Biochemist: The target is a Roadblock/LAMTOR2 domain-containing protein from Neptuniibacter: MSIWSELQDKGWVLYGCLLDQGEVKQSSFPAEMQKHLAVAKQSLAYIFKNIVNNADGYDEAHMEVGLHYFSGYLLRSGVILVCFCQSDTNQEVLRRYIEDNKERILDLL

The starting binder is this nanobody: QVQLQESGGGLEQAGDSLRLSCAASGLTFSISNMGWFRQAPGKEREFVAYIFSSGINTYYTNSVKGRFTISRDNAKNTVYLQMNSLKPEDTAVYYCARVLIFIAGSDEHIIDYWGQGTQVTVSS

A model of the two together, with the target as the first chain:
Amino acid sequence: MSIWSELQDKGWVLYGCLLDQGEVKQSSFPAEMQKHLAVAKQSLAYIFKNIVNNADGYDEAHMEVGLHYFSGYLLRSGVILVCFCQSDTNQEVLRRYIEDNKERILDLL
Amino acid sequence: QVQLQESGGGLEQAGDSLRLSCAASGLTFSISNMGWFRQAPGKEREFVAYIFSSGINTYYTNSVKGRFTISRDNAKNTVYLQMNSLKPEDTAVYYCARVLIFIAGSDEHIIDYWGQGTQVTVSS
């Protein structure tokens, strides 16, 4: 089962996107979400390059959009996993899953 | 007009507990992410605690983990900070805020509304 299917089946993530150096490598975002994704992608790239500067390797940011969140997880320099989540998604459980499966996710590049 | 009003600050002894409240008006609280920040004399304002609009996800600065608990009551448009095992290092003005973008592990966040602050003083 793919990472995207696992995340969706567990109810944690509606849509996911893997960015490498600002470019989409994989995405489950549908066509109608592309404008929202474009804005989130630009914001998260800016954040992880400029605002997160030297904080102890920290690697996640969360942006509210209505009843949902764009949650960005920095996997390594320039590589961001973007998750479109409902407001009640347990981010601690999602973070642990991402950490446990980091190499599987990076293999999708 | 958005207003965030903190209350509950005061003078405490080390080891005591204190509960701060922040009443919000002029915003849609049920979809607002809220945080507590603090500023000690002569220092920059720092992140303390953050809570998602759902109340499910919370984040804390390391120095308060296990001692402080952020919570919310959406029916009362109020966010709380329960402060247990207070230390002199917790002395600061505590600010309530609505957080637009939370960046975990950073002191830099995107905030659009701040409260006026409430003083907490912890003597040894």

How does it sit?

Structural biologist: The structures and outcomes here all come from computation, with nothing measured in an assay. Numbering runs sequentially along each chain, without an antibody scheme. CDR3 lies along a target strand, pairing the backbones of F102 and A104 with the target's H62 and E60, while I101 and I103 pack against the target's helical I47. CDR2 covers the target's H62 and Y69 and the stretch from S87 to Q91, and N33 in CDR1 also reaches Y69.

Biochemist: Does A104R, in CDR3, make the nanobody bind better?

Structural biologist: Yes, predicted binding goes up. Alanine packs on the target's Y58 and E60. Arginine gives up Y58 but keeps the backbone hydrogen bond to E60 and adds a salt bridge to it, which probably outweighs the nearby positive charge of the target's R95. This becomes the running best.

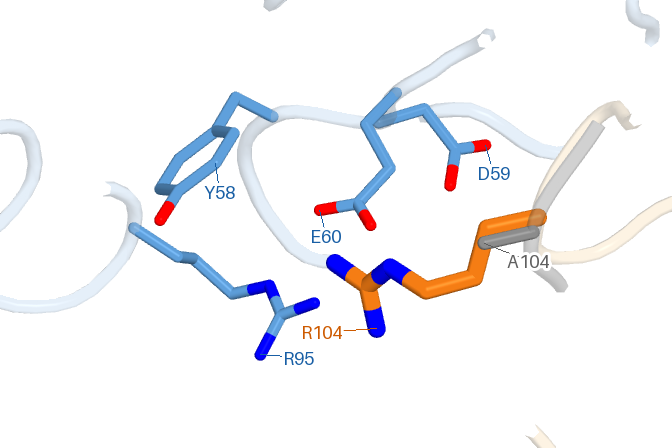
A104R beside the target's E60 and R95, with the old side chain gray, the new one orange and target residues blue. In every panel, a dashed line is a polar contact in that particular model; the description keeps to bonds found in a majority of the models.

Biochemist: Tell me whether N33R, in CDR1, raises binding.

Structural biologist: It doesn't; it lowers predicted binding. Arginine gains a salt bridge to the target's E64 but loses asparagine's hydrogen bond to Y69, and the binder's Y59 stops packing on E60. The charge pair apparently cannot repay those losses.

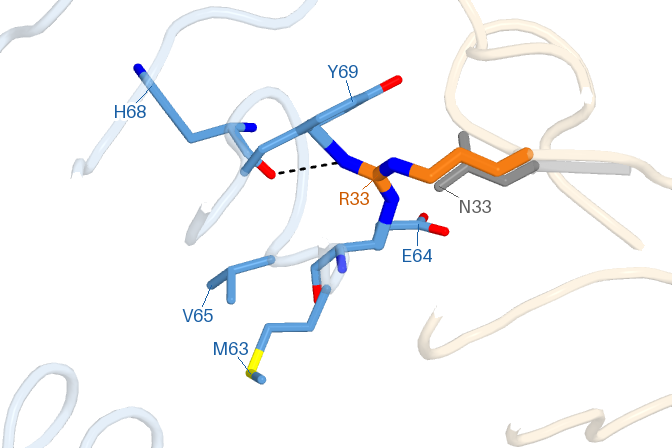
N33R with the target's E64 and Y69.

Biochemist: If I introduce Y50F/F52L/S54Y in CDR2 together with R104K, does binding go down?

Structural biologist: No, it is predicted to hold steady. Lysine reproduces arginine's contacts with the target's E60. L52 still rests on H62 and Y69 but misses Q91, Y54 trades a hydrogen bond for packing, and position 50 scarcely meets the target either way. The binder's N33 leaves Y69 while I31 gains the target's G66. Gains and losses may cancel, and the running best stays.

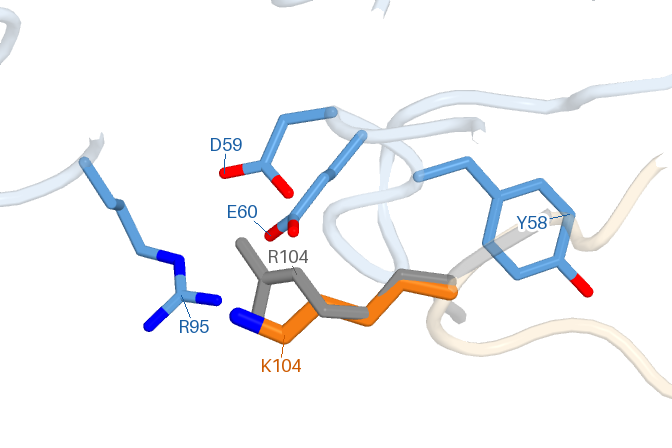
R104K near the target's D59, E60 and R95.

Biochemist: S54Y alone: keep or toss?

Structural biologist: Either; modelled binding is about the same, so serine stays. It hydrogen-bonds to the backbone of the target's S87, whereas tyrosine lies against S87 and D88, with the binder's I56 picking up N90. This loop seems to accept packing in place of that bond.

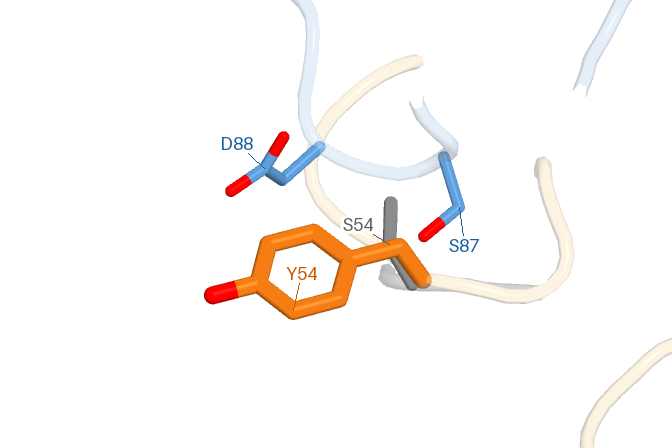
S54Y against the target's S87 and D88.

Biochemist: Does I31N/I56Y/N57L/F102L improve binding?

Structural biologist: No, predicted binding is far worse, and the nanobody has no reliable placement. In the running best, I31 only grazes the target, I56 packs on D88, F102 pairs with H62, and N57 hydrogen-bonds to the backbones of T89 and Q91. Leucine's side chain cannot make those bonds, so N57L is a suspect, though this step cannot single it out.

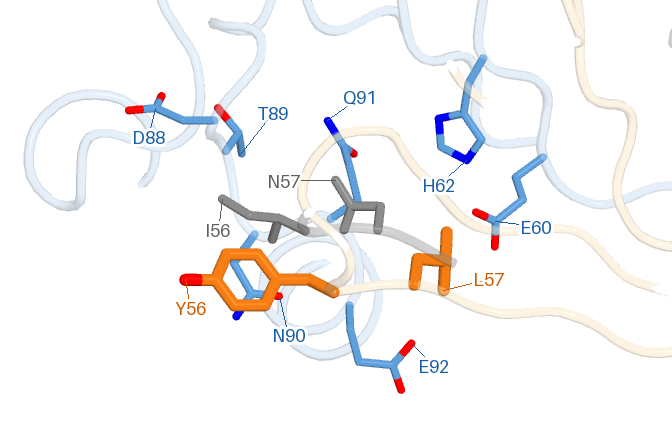
N57L and I56Y by the target's D88, T89, N90 and Q91.

Biochemist: Say whether N33R/S54D/N57D/F102H raises binding.

Structural biologist: It doesn't; predicted binding falls sharply, with no trustworthy complex to inspect. N33R is already unfavorable alone. The aspartates also replace hydrogen-bond donors with negative charges near the target's D88 and E92, which could repel them. The blame cannot be divided among the substitutions.

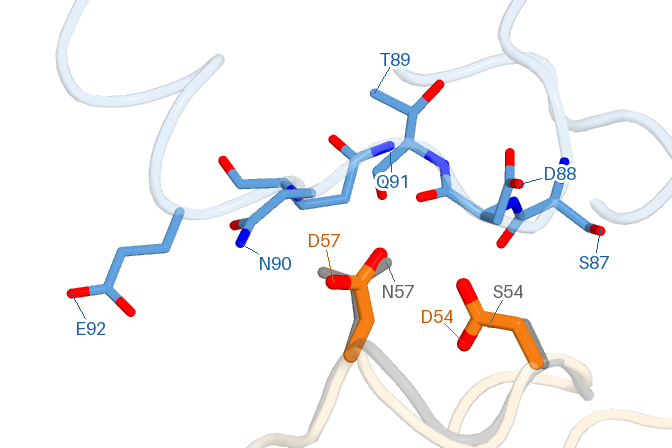
N57D and S54D near the target's S87 to E92, with the variant laid onto the earlier design's pose.

Biochemist: If I introduce just N57F, does binding drop?

Structural biologist: Yes, steeply in the prediction, and the docking becomes uncertain. Asparagine bonds to the target's backbone where the loop carrying T89 enters the helix at Q91. A phenyl ring offers no such bonds and may be too bulky there.

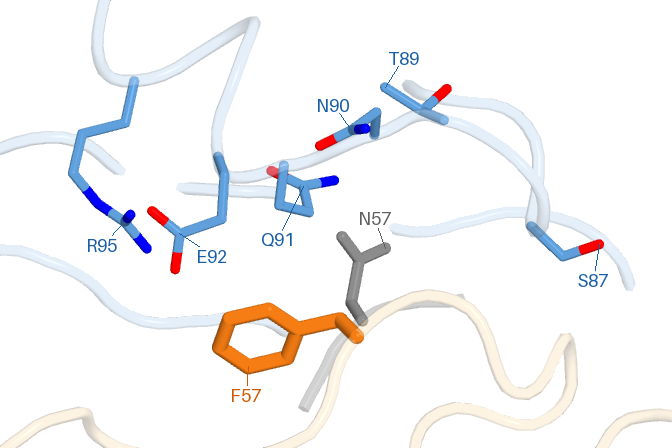
N57F beside the target's T89, N90 and Q91.

Biochemist: And N57S: keep or toss?

Structural biologist: Either; computed binding hardly moves. Serine loses the bond to the target's T89 but retains the backbone bond and packing at Q91, while the binder's L100 gains a backbone bond to E64. A small polar side chain seems sufficient. The running best keeps asparagine.

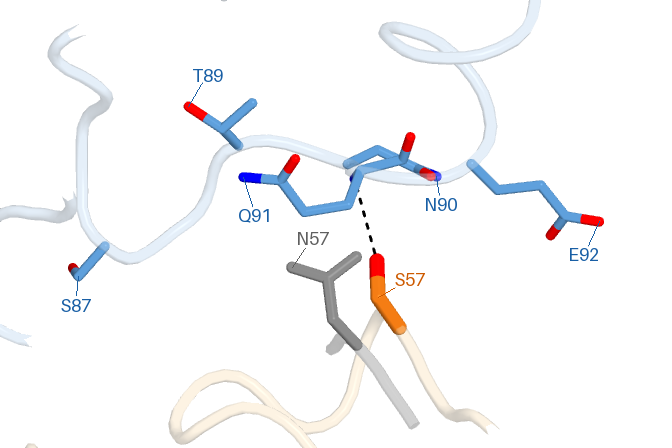
N57S beside the target's T89 and Q91.

Biochemist: Does I101A/F102L/I103V/H109V, all in CDR3, give better binding?

Structural biologist: No, it is predicted to bind far worse, without a dependable pose. I101 normally packs on the target's I47 and M63, and I103 on I47 and I51. Shortening both plausibly removes hydrophobic support for the strand pairing, but F102 changes too, as does H109, which has no steady contact. The cause isn't isolated.

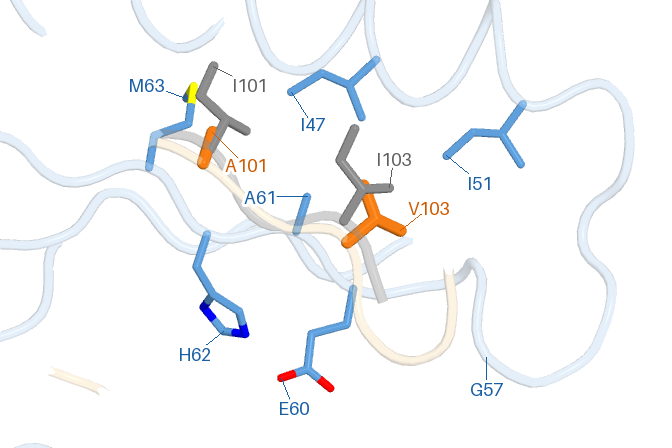
I103V and I101A facing the target's I47, I51 and M63.

Biochemist: Tell me whether R104I raises binding.

Structural biologist: It doesn't; modelled binding is much lower, and no convincing arrangement emerges. Isoleucine cannot form the salt bridge to the target's E60, but neither can the starting alanine, which docks. So I suspect its branched, greasy side chain fits poorly beside this charged patch.

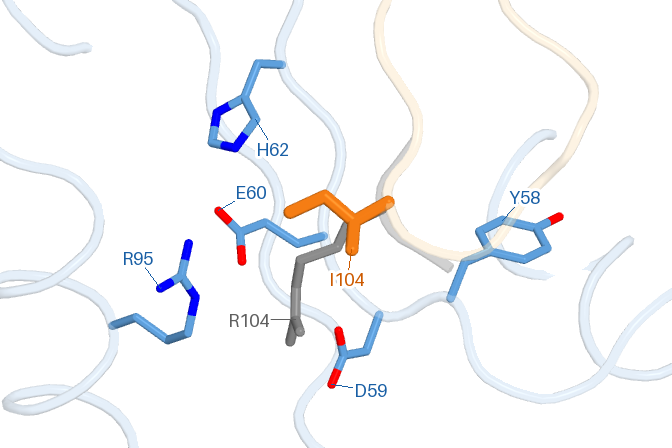
R104I near the target's D59, E60 and R95.

Biochemist: If I make S32N in CDR1, does binding go down?

Structural biologist: No, the prediction goes up. Both side chains merely brush the target's E64, so local contacts don't explain it. Elsewhere, the binder's R104 gains a salt bridge to D59, perhaps through a small shift in seating. S32N joins A104R in the running best.

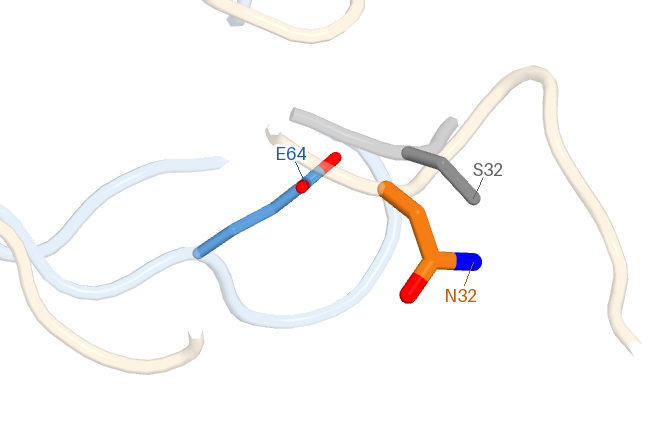
S32N near the target's E64.

Biochemist: N32F: keep or toss?

Structural biologist: Either; predicted binding is essentially unchanged. Phenylalanine, too, only skims the target's E64. The binder's R98 gains a salt bridge and L100 a backbone bond to that glutamate, while R104 stops packing on R95. With no net benefit, N32 stays.

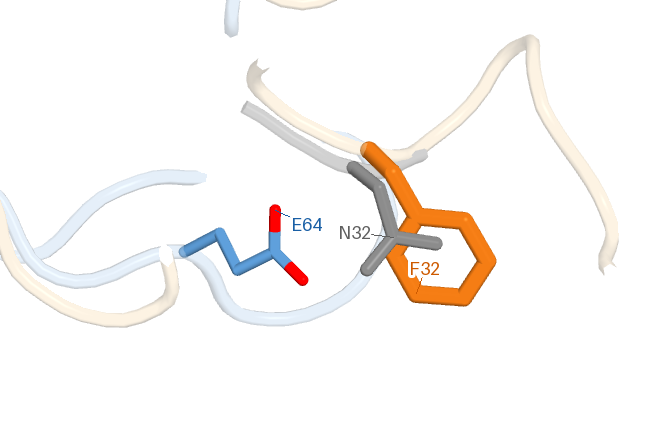
N32F near the target's E64.

Biochemist: Does F52R, in CDR2, make it bind better?

Structural biologist: No, predicted binding is far worse, and the placement is unreliable. Phenylalanine packs among the target's H62, Y69 and Q91. With these binder neighbors, a flexible, charged side chain apparently cannot stand in for the ring.

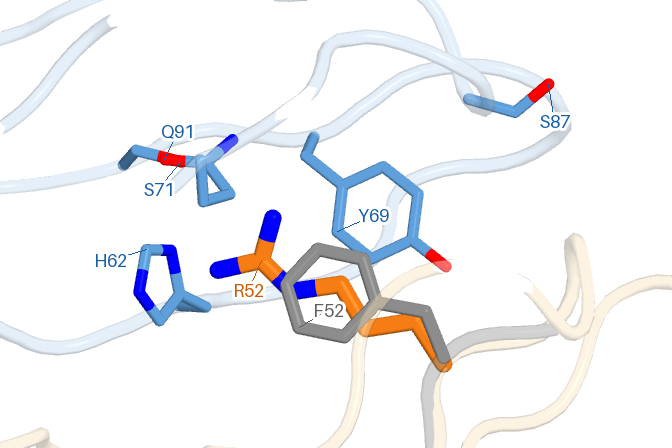
F52R by the target's H62, Y69 and Q91, with the variant laid onto the earlier design's pose.

Biochemist: Say whether N57L by itself raises binding.

Structural biologist: It doesn't; computed binding drops heavily, again without a settled pose. Leucine is close to asparagine in size but cannot bond to the target's backbone at T89 or Q91. Since serine is tolerated and phenylalanine isn't, polarity looks like the requirement.

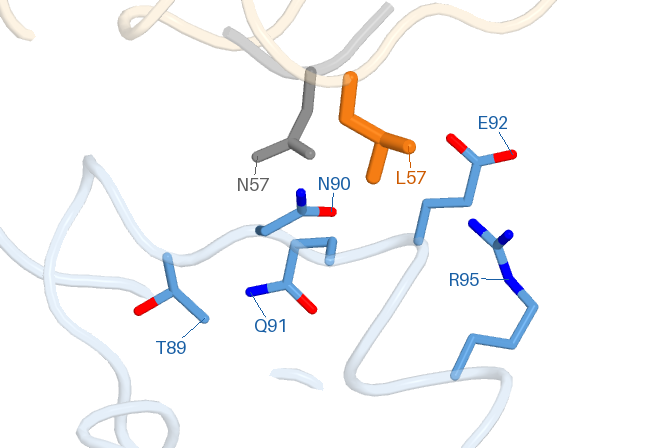
N57L beside the target's T89, N90 and Q91.

Biochemist: If I introduce F52Y, does binding fall?

Structural biologist: Yes, it is predicted to fall a long way. Yet tyrosine keeps the packing on the target's H62, Y69 and Q91 and adds a hydrogen bond to H62. The contacts don't account for the loss, and an extra bond is no guarantee of improvement.

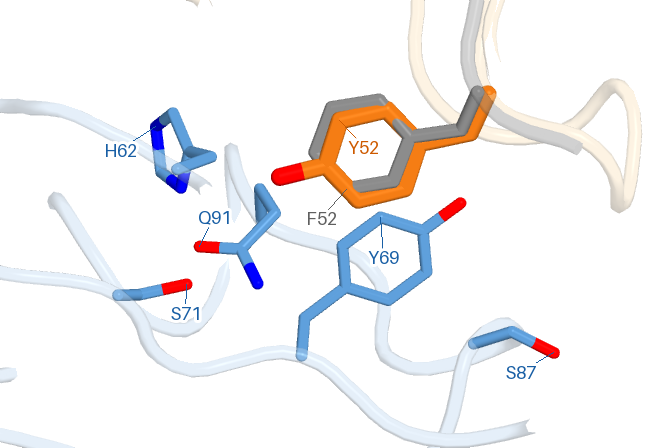
F52Y among the target's H62, Y69 and Q91.

Biochemist: R104A, back to the starting residue: keep or toss?

Structural biologist: Either; predicted binding is about the same. Alanine loses the salt bridges to the target's D59 and E60, but keeps the backbone bond, regains Y58 and removes the like charge near R95. The binder's I103 also gains V52, while S53 loses a bond to Y69. Arginine stays, though its earlier advantage is not evident with N32 present.

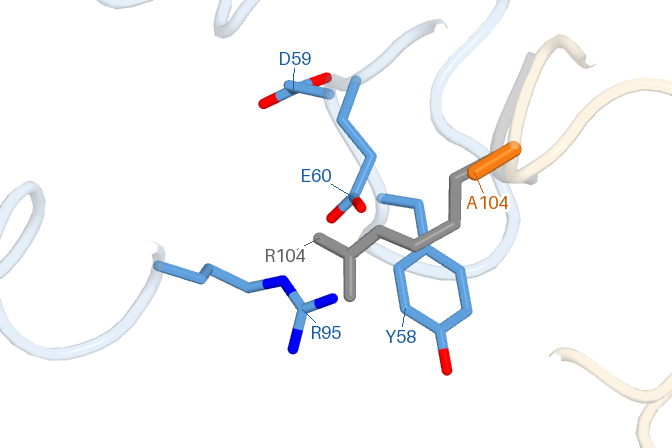
R104A with the target's Y58, D59, E60 and R95.

Biochemist: Does N33S/F52R/S106R/I110G improve binding?

Structural biologist: Yes, predicted binding goes up, making this the running best. R52 packs on the target's H62, Y69 and Q91 and hydrogen-bonds to H62. S33 keeps the bond to Y69 but lets go of E64, R106 adds a hydrogen bond to its packing on Y58, and position 110 still has no steady contact. The binder's L100 pairs with E64, while S53 loses its bonds to Y69. F52R alone is strongly unfavorable, so its effect depends on its companions. The smaller S33 might make room for it, but no single substitution can take the credit.

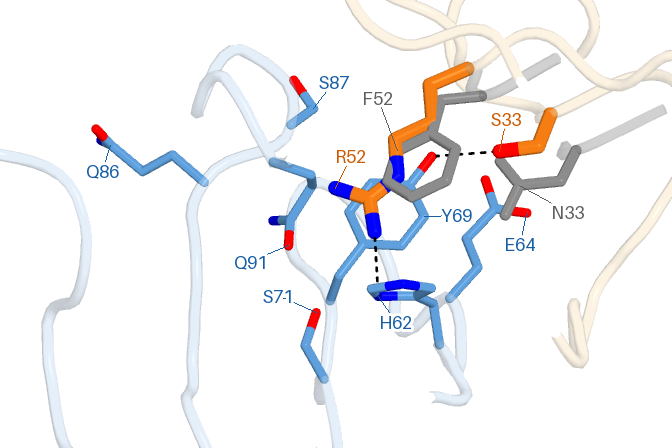
F52R and N33S with the target's H62, E64, Y69 and Q91.

Biochemist: Which design is best overall?

Structural biologist: That one, carrying S32N/N33S/F52R/A104R/S106R/I110G. It is predicted to bind far better than the start, with moderate confidence in the interface.

Its sequence is: QVQLQESGGGLEQAGDSLRLSCAASGLTFSINSMGWFRQAPGKEREFVAYIRSSGINTYYTNSVKGRFTISRDNAKNTVYLQMNSLKPEDTAVYYCARVLIFIRGRDEHGIDYWGQGTQVTVSS

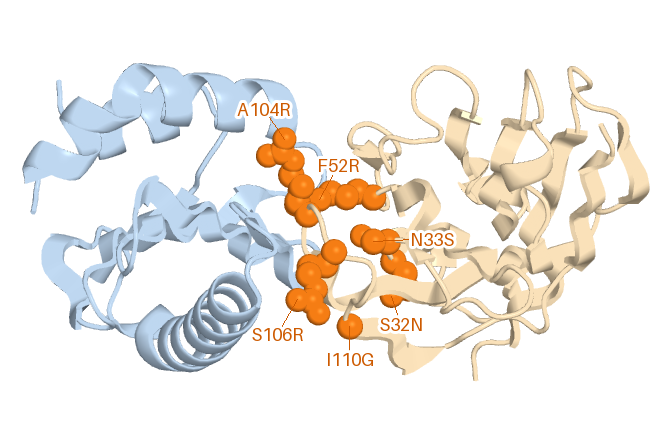
The whole final complex, with the target pale blue, the binder pale orange and side chains that differ from the start as orange spheres.

Biochemist: So what does this target want from a binder?

Structural biologist: The predictions favor a CDR3 that pairs with the target's strand, through the backbones of L100, F102 and R104 against E64, H62 and E60. Beside it, they favor keeping hydrophobic I101 and I103 on the target's M63 and I47, though these are only changed in a group. Binder position 104 takes arginine or alanine, and lysine in combination, but not isoleucine. R106 reaches the target's Y58, with its own contribution untested.

In CDR2, position 57 needs a small, neutral, polar side chain for the target's backbone at Q91; avoid leucine and phenylalanine. Position 54 is more forgiving, and Y59 bonds to the target's E60 and R95 in the best design. Position 52 should cover the target's H62, Y69 and Q91, with phenylalanine or, only alongside its companion substitutions, arginine; tyrosine fares badly. In CDR1, the predictions favor asparagine or phenylalanine at 32, and at 33 a short polar residue that bonds to the target's Y69 over an arginine reaching for E64.